Interviewer: The target is an ASCH domain-containing protein from Phenylobacterium sp.: MSEAAAQAPVQDWRSLESFAFGDSPEMADRLLGFVLAGAKTATCWSVAEGEQTHVGKRMVVRDGAGRPRAVVETTSLERMRFCDVPWAFAEAEGEGDTCLEDWRDGHQAYFTRNGGFSPDMMLWCERFRLVETTEAPSPPPCGEGSGVGVLAPAARDAQPAPAPTPPLPTLSPQGGEGSSELAR

The starting minibinder is: MSRREQVLEYLRENGIEPEALEEAVVVILVIREDGKILPVMARARREGDELLIDIQRIRPGAQ

The predicted pose of the binder on its target:
């Protein structure tokens, strides 16, 4: 028999690429909580940032303190204009929007703060599933407990304080080895 | 200039002394090798004599 490969080793996720949601530690905690609760199953970003994933790719989601907390797997990836994003996708983002206009307002504000916004900007629109949790923190993983994540914990005020909008760095891209600037 | 140096320069331009900094989280725009601008979350913390800076790609979220 091949070695009992049925064990789900936690170590595999340590080499995965990672990201955090939002542009503040508080937003990262809040949106991660929605993923852990099963409510958030989609995300999007500007095509200008690169494709970043493909169907079947797994990535780690980090919390606002940078701790790895969840592994998600891409289940679909589409390009569409911001103005063409349908409510079904916005709803799958599971971020508390009650209508498409809410989603558009929030994301317009985000993109305006982070690289620029136009209604015809192209987005990568990803759907994903929660595969497992990483670390055994107080919040339980999806499916292992009626976790705190269902409850949008008292990471109160995580949304109202947008991250500072820095002026653009004046440094030329030095190839901070663009290939790895977020990989580590 | 490295990603670390971009973060340090941002901190100084915003009045934050890296030498005295114990811990901070900031969101900055870095310039990639291809000239594109990418928002990242930089988490700085002091460890011994050295300030460690972890740079994390971010994805949009609703307000």
């Amino acid at each position: 028999m091949s070695e009992a490969a049925a064990q789900a080793p936690v170590q595999d996720w340590r080499s995965l690429e990672s990201f955090a949601f939002g542009d503040s530690p508080e937003m990262a905690d809040r949106l991660l909580g929605f993923v852990l609760a099963g409510a958030k199953t989609a995300t999007c970003w500007s095509v200008a940032e690169g494709e970043q994933t493909h169907v079947g790719k797994r990535m780690v989601v980090r919390d606002g303190a940078g701790r790895p907390r969840a592994v998600v797997e891409t289940t679909s990836l589409e390009r569409m204009r911001f103005c063409d994003v349908p409510w079904a996708f916005a709803e799958a983002e599971g971020e508390g929007d009650t209508c498409l206009e809410d989603w558009r307002d929030g994301h317009q504000a985000y993109f305006t703060r982070n690289g620029g916004f136009s209604p015809d900007m192209m987005l990568w629109c990803e759907r994903f599933r929660l595969v497992e949790t990483t670390e055994a923190p107080s919040p339980p993983p999806c499916g292992e407990g009626s976790g705190v994540g269902v409850l949008a914990p008292a990471a109160r005020d995580a949304q109202p304080a947008p991250a500072p909008t820095p002026p653009l760095p004046t440094l030329s891209p030095q190839g901070g080895e663009g290939s790895s600037e977020l990989a580590r | 200039m490295s990603r670390r140096e971009q973060v340090l320069e941002y901190l100084r331009e915003n009045g934050i002394e890296p030498e005295a900094l114990e811990e901070a989280v900031v969101v900055i725009l870095v310039i990639r090798e291809d000239g594109k601008i990418l928002p990242v979350m930089a988490r700085a913390r002091r460890e011994g004599d050295e300030l460690l800076i972890d740079i994390q790609r971010i994805r949009p979220g609703a307000q």

How does it sit?

Designer: Its third strand pairs with the target's backbone at A20 and G22. Binder R59 lies against target F19, F21 and W45 and forms a salt bridge with E126, while binder P60 nestles among C44, W45, Y110 and F111. All structures and outcomes here are computed, not measured, with each edit's effect inferred from how a model rates the predicted interface.

Interviewer: What does A62E do in the binder's C-terminal loop?

Designer: It is expected to reduce affinity sharply. Alanine's backbone hydrogen-bonds to target E95, whereas the mutant cannot be placed reliably. Charge repulsion might contribute in this sequence context.

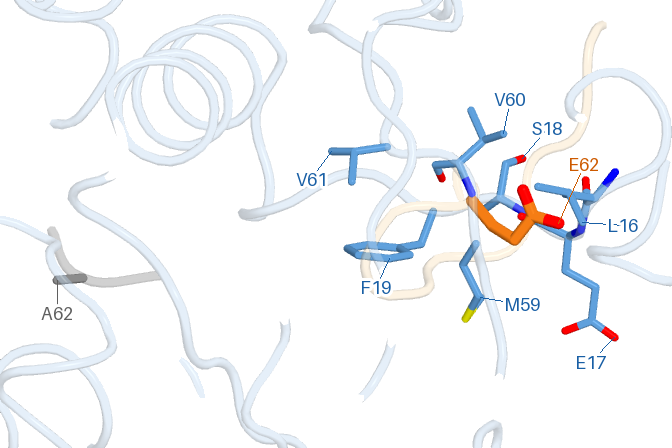
A62E overlaid on the earlier pose, with the old side chain gray, the new one orange and target residues, including S18, F19 and M59, blue. The close-ups each come from a single predicted structure, whose polar contacts are dashed; some don't hold up in repeat predictions, and the text doesn't count them.

Interviewer: And G61T, next door?

Designer: This edit is expected to reduce affinity greatly. Glycine only grazes target residues such as L31, E95 and Y110, and threonine leaves the binding mode uncertain. The loop may need glycine's small size or backbone freedom.

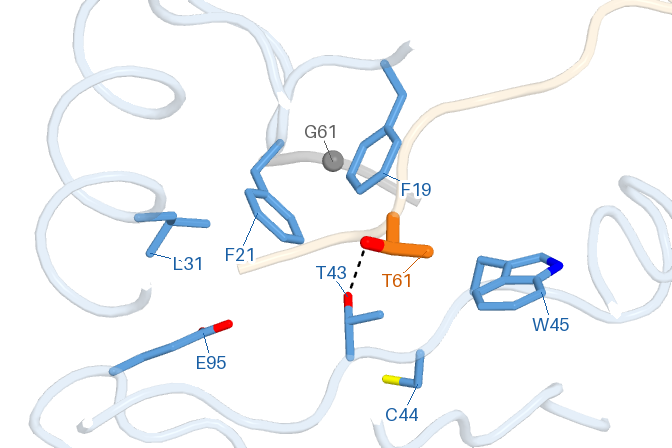
G61T with target L31, W45 and E95.

Interviewer: What about R59L in the third strand?

Designer: Leucine is expected to reduce affinity severely, and no dependable pose emerges. It is hydrophobic, but lacks arginine's reach and charge, so it probably cannot both cover the target's aromatic patch and engage E126.

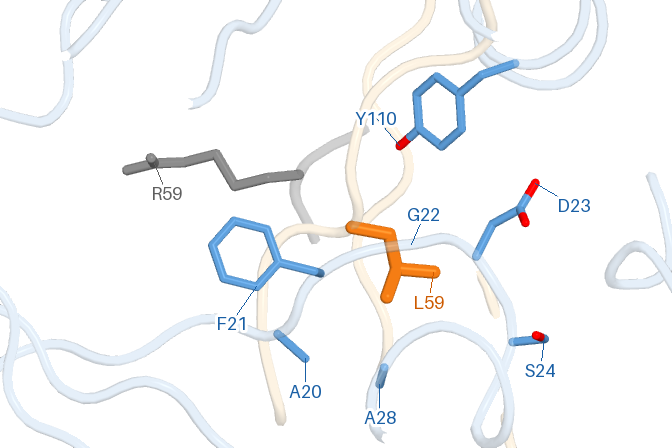
R59L overlaid on the earlier pose, with target A20, F21 and G22.

Interviewer: How does R32N+R57P+A62E fare?

Designer: Together they are expected to enhance affinity greatly, and this mutant replaces the start as the current lead. In the first strand, N32 gives up arginine's faint contacts with target E49 and P173. P57 keeps the backbone bond to target A20 and may stiffen the third strand. E62 retains its backbone bond to target E95 and rests against G106 and H107, despite the nearby acids E95 and D97.

The pose shifts, and binder Q56 loses its bond to the backbone of target S18. No single edit can take the credit, though A62E's poor showing alone suggests that its effect depends on context.

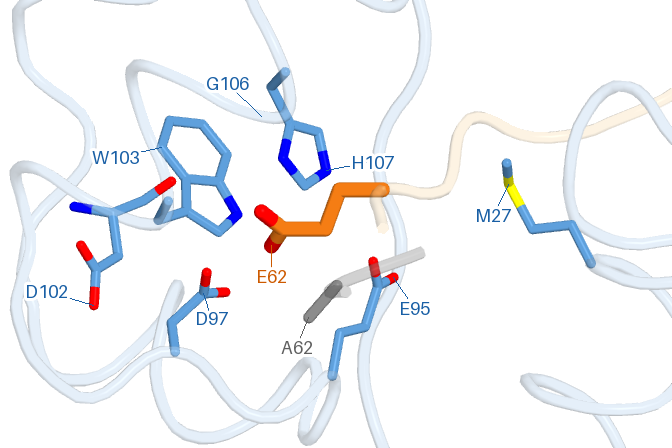
A62E with target E95, D97, G106 and H107.

Interviewer: What happens with A24G+K36L+P39Y?

Designer: That combination is expected to reduce affinity steeply. Binder A24, in a loop, has no lasting contact, but in the second strand K36 meets target E49 and G50, and P39 meets E49 and N114. Losing charge or adding bulk there could hurt, but without a trustworthy pose the cause stays open.

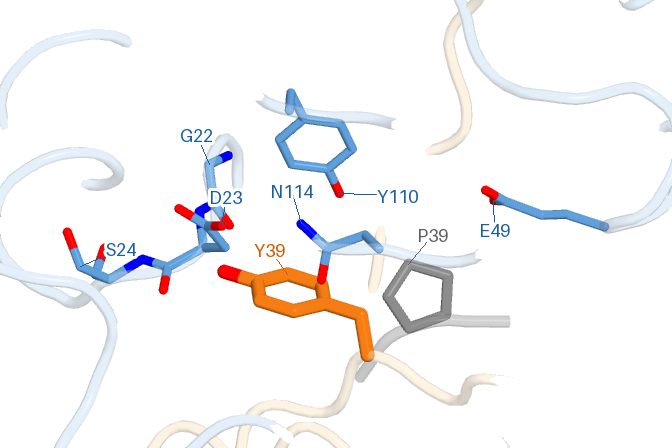
P39Y overlaid on the earlier pose, with target E49, Y110 and N114.

Interviewer: And R59F?

Designer: It is expected to reduce affinity substantially. A ring might seem suited to arginine's neighbours, target F19, F21 and W45, yet the mutant finds no convincing placement. Aromatic character alone appears insufficient.

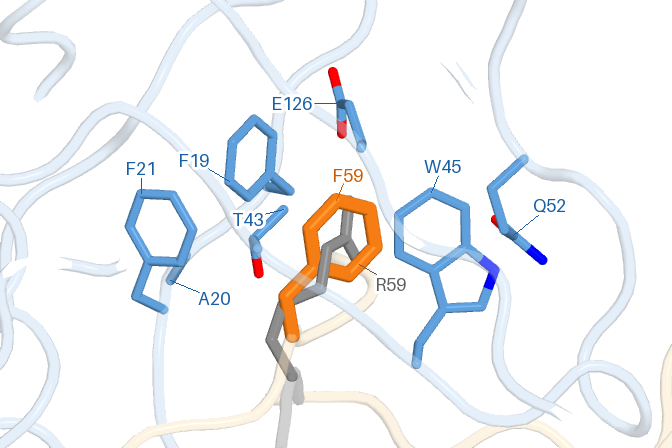
R59F with target F19, F21, W45 and E126.

Interviewer: What does R59Y do?

Designer: Tyrosine, too, is expected to reduce affinity greatly. It preserves the aromatic contacts and the backbone bonds to target A20 and G22. As the binder shifts, its E62 trades packing against target E95 for a hydrogen bond to H107, and its Q63 meets target M27. These contacts don't explain so large a loss.

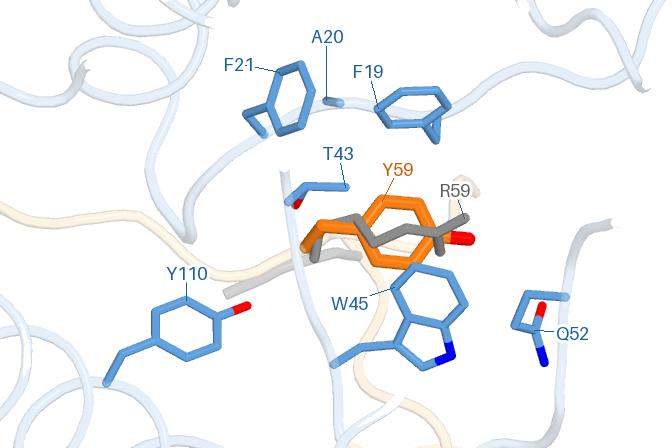
R59Y with target F19, A20, F21 and W45.

Interviewer: How about P60F, just past that strand?

Designer: This mutant is expected to reduce affinity drastically, and its placement is unresolved. Proline fits against target C44, W45, Y110 and F111. Phenylalanine may be too large for that pocket, and it removes proline's backbone constraint.

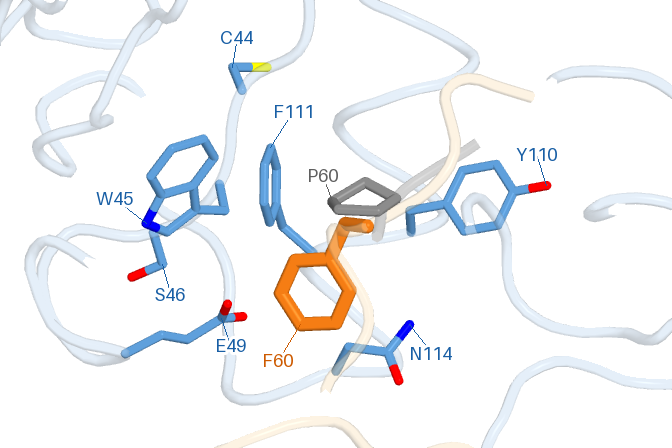
P60F with target C44, W45, Y110 and F111.

Interviewer: What comes of L29V in the first strand?

Designer: Valine is expected to enhance affinity, and it joins the current lead. Like leucine, it touches target N114, but the pose adjusts. Binder I37 gains packing and a backbone bond with target A48, binder Q56 regains its bond to the S18 backbone, and binder L38 eases away from E49. The shorter, strand-favoring side chain may let the sheet settle better.

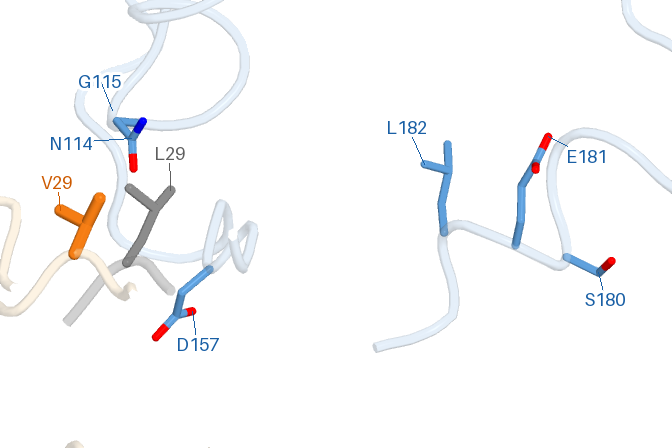
L29V with target N114 and G115.

Interviewer: And E23F+R43I+E62N?

Designer: These are expected to reduce affinity markedly. In the binder's second helix, F23 loses a faint contact with target E144. In the second strand, I43 loses arginine's bond to the target G64 backbone and only skims A65 and G66. N62 removes the like-charge pairing and hydrogen-bonds to target D97 and H107. However, binder I37 parts from target A48, and binder M41 from P25, so the losses may outweigh that local gain.

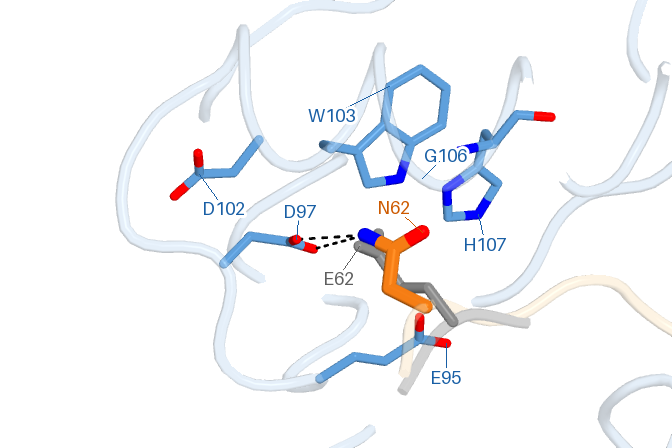
E62N, with the old binder overlaid on the new pose, beside target E95, D97 and H107.

Interviewer: What about E23Y+V29G+E62R?

Designer: The set is expected to reduce affinity considerably. Y23 reaches target D157, and R62 replaces repulsion with a salt bridge to target D97. But binder G29 and P39 both lose target N114, and binder I37 loses A48. Glycine may loosen the strand, though its effect isn't isolated.

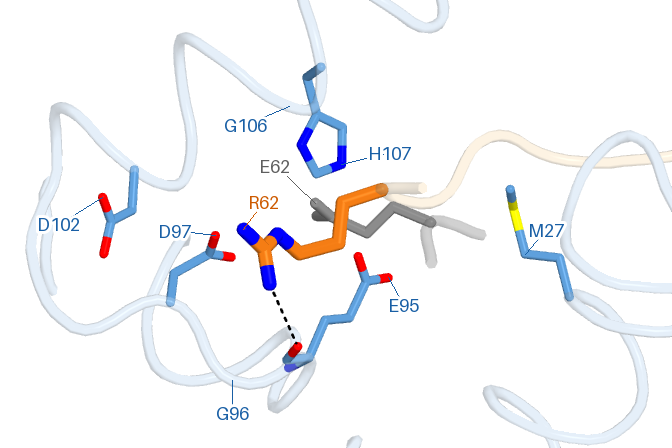
E62R with target E95, D97 and G106.

Interviewer: How does V27Q+R43Y+Q63W compare?

Designer: It is expected to reduce affinity. In the first strand, Q27 keeps target D23 and adds a hydrogen bond to N114. Y43 stays against target A65 and G66 but loses the G64 bond. Terminal W63 lies on target E26, M27 and R30, a helix that glutamine hardly reaches. Despite further gains elsewhere, binder V29 leaves target N114 and binder I37 leaves A48, which may matter more.

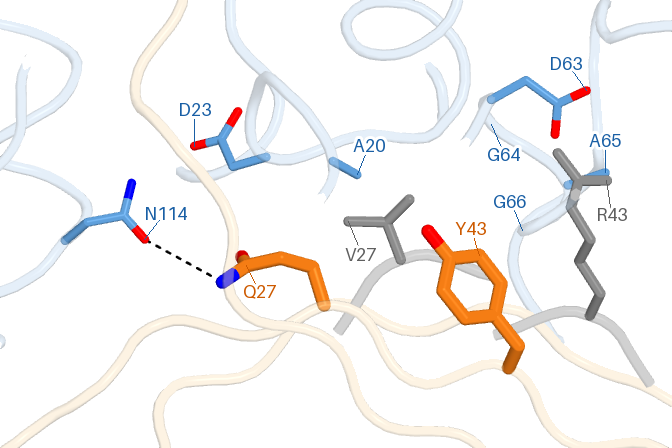
V27Q+R43Y with target D23, G64, A65 and N114.

Interviewer: What does E23R do?

Designer: The charge reversal is expected to enhance affinity, and it is carried into the current lead. Glutamate brushes target E144, while arginine brushes G149 and P173. The pose shifts, with binder R43 losing its packing against target G66, and binder Q56 against S18. Relief of repulsion from E144 is plausible, but such light contacts explain little.

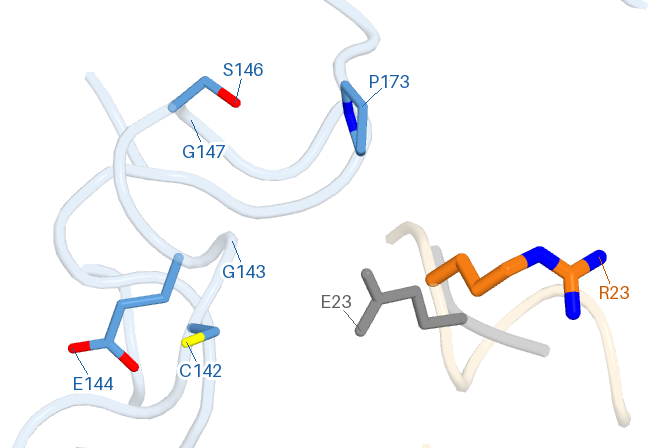
E23R with target E144, G147 and P173.

Interviewer: And L38K in the second strand?

Designer: Lysine is expected to reduce affinity strongly. Where leucine scarcely meets target E49 and Q52, it makes a salt bridge and a hydrogen bond, respectively. Yet the binder moves, and its V26 loses target L151. The new polar contacts may not repay that lost hydrophobic packing.

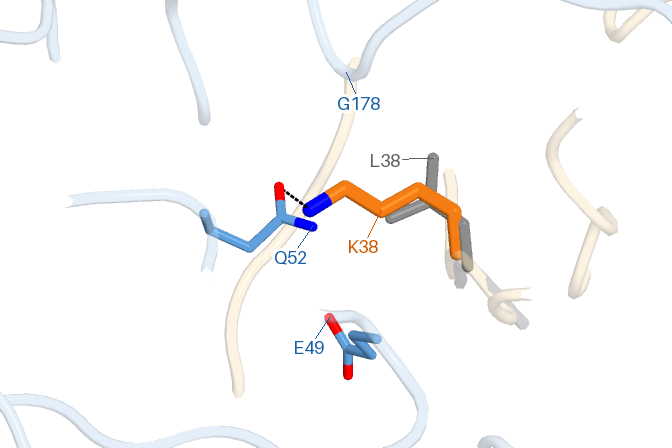
L38K with target E49 and Q52.

Interviewer: What happens with A24M+K36L+R59E?

Designer: They are expected to reduce affinity heavily, leaving no credible pose. In the current lead, A24 touches target L151, K36 meets E49 and G50, and R59 pairs with E126. Placing an acid near E126 is a likely problem, but the other edits may contribute.

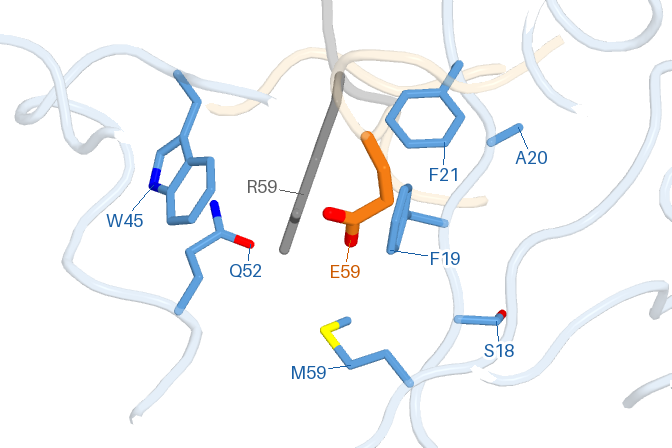
R59E overlaid on the earlier pose, with target F19, F21 and W45.

Interviewer: And R23Q+K36R+R59K?

Designer: This mutant is expected to reduce affinity sharply, and its docking is uncertain. Binder R23 has only glancing contacts to lose, and the other edits preserve positive charge at positions facing target E49 and E126. Lysine may be a poor substitute for arginine's flat guanidinium group at 59, although the edits can't be separated.

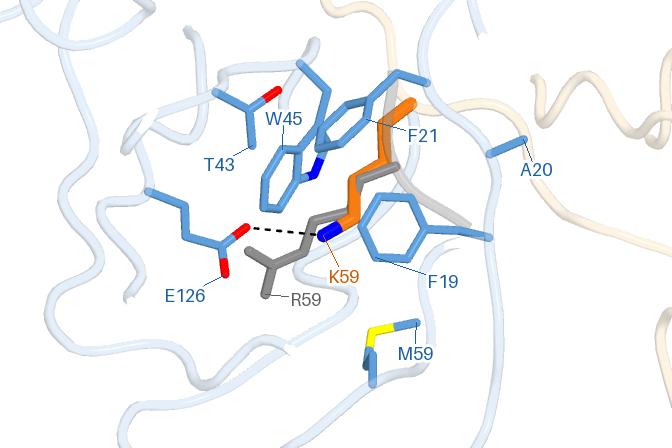
R59K with target F19, F21, W45 and E126.

Interviewer: Which design comes out best overall?

Designer: The one carrying E23R+L29V+R32N+R57P+A62E: MSRREQVLEYLRENGIEPEALERAVVVIVVINEDGKILPVMARARREGDELLIDIQPIRPGEQ

It is expected to enhance affinity greatly over the start, and its interface is confidently predicted.

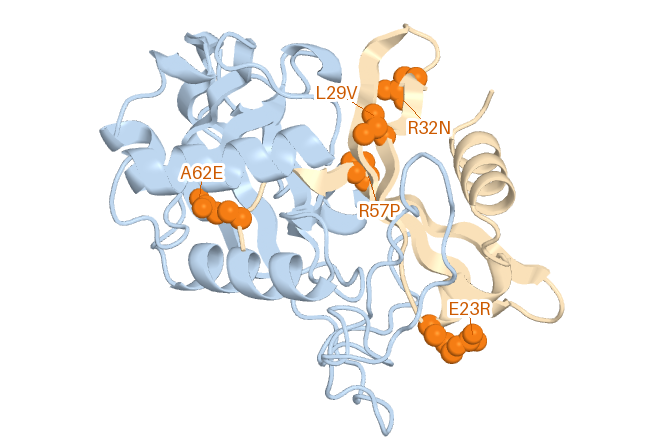
The final complex, with the target pale blue, the binder pale orange and side chains that differ from the start as orange spheres.

Interviewer: What does this target want from a binder?

Designer: The predictions favor backbone pairing: binder P57 and R59 with target A20 and G22, binder I37 with A48, and binder V25 with G149 and L151. They favor arginine at 59, spanning the aromatic patch to E126, followed by compact proline at 60 and glycine at 61.

Around that core, the favored design has valine at 29 against target N114, hydrophobic residues at 16, 24 and 26 against L151, and K36 and P39 beside E49. Binder R43 and Q56 supply hydrogen bonds to the backbone of target G64 and S18. Glutamate at 62 is favored only in the company of N32 and P57.

The predictions argue against replacing R59, enlarging positions 60 or 61, or accepting a new salt bridge at the cost of backbone pairing or hydrophobic packing elsewhere.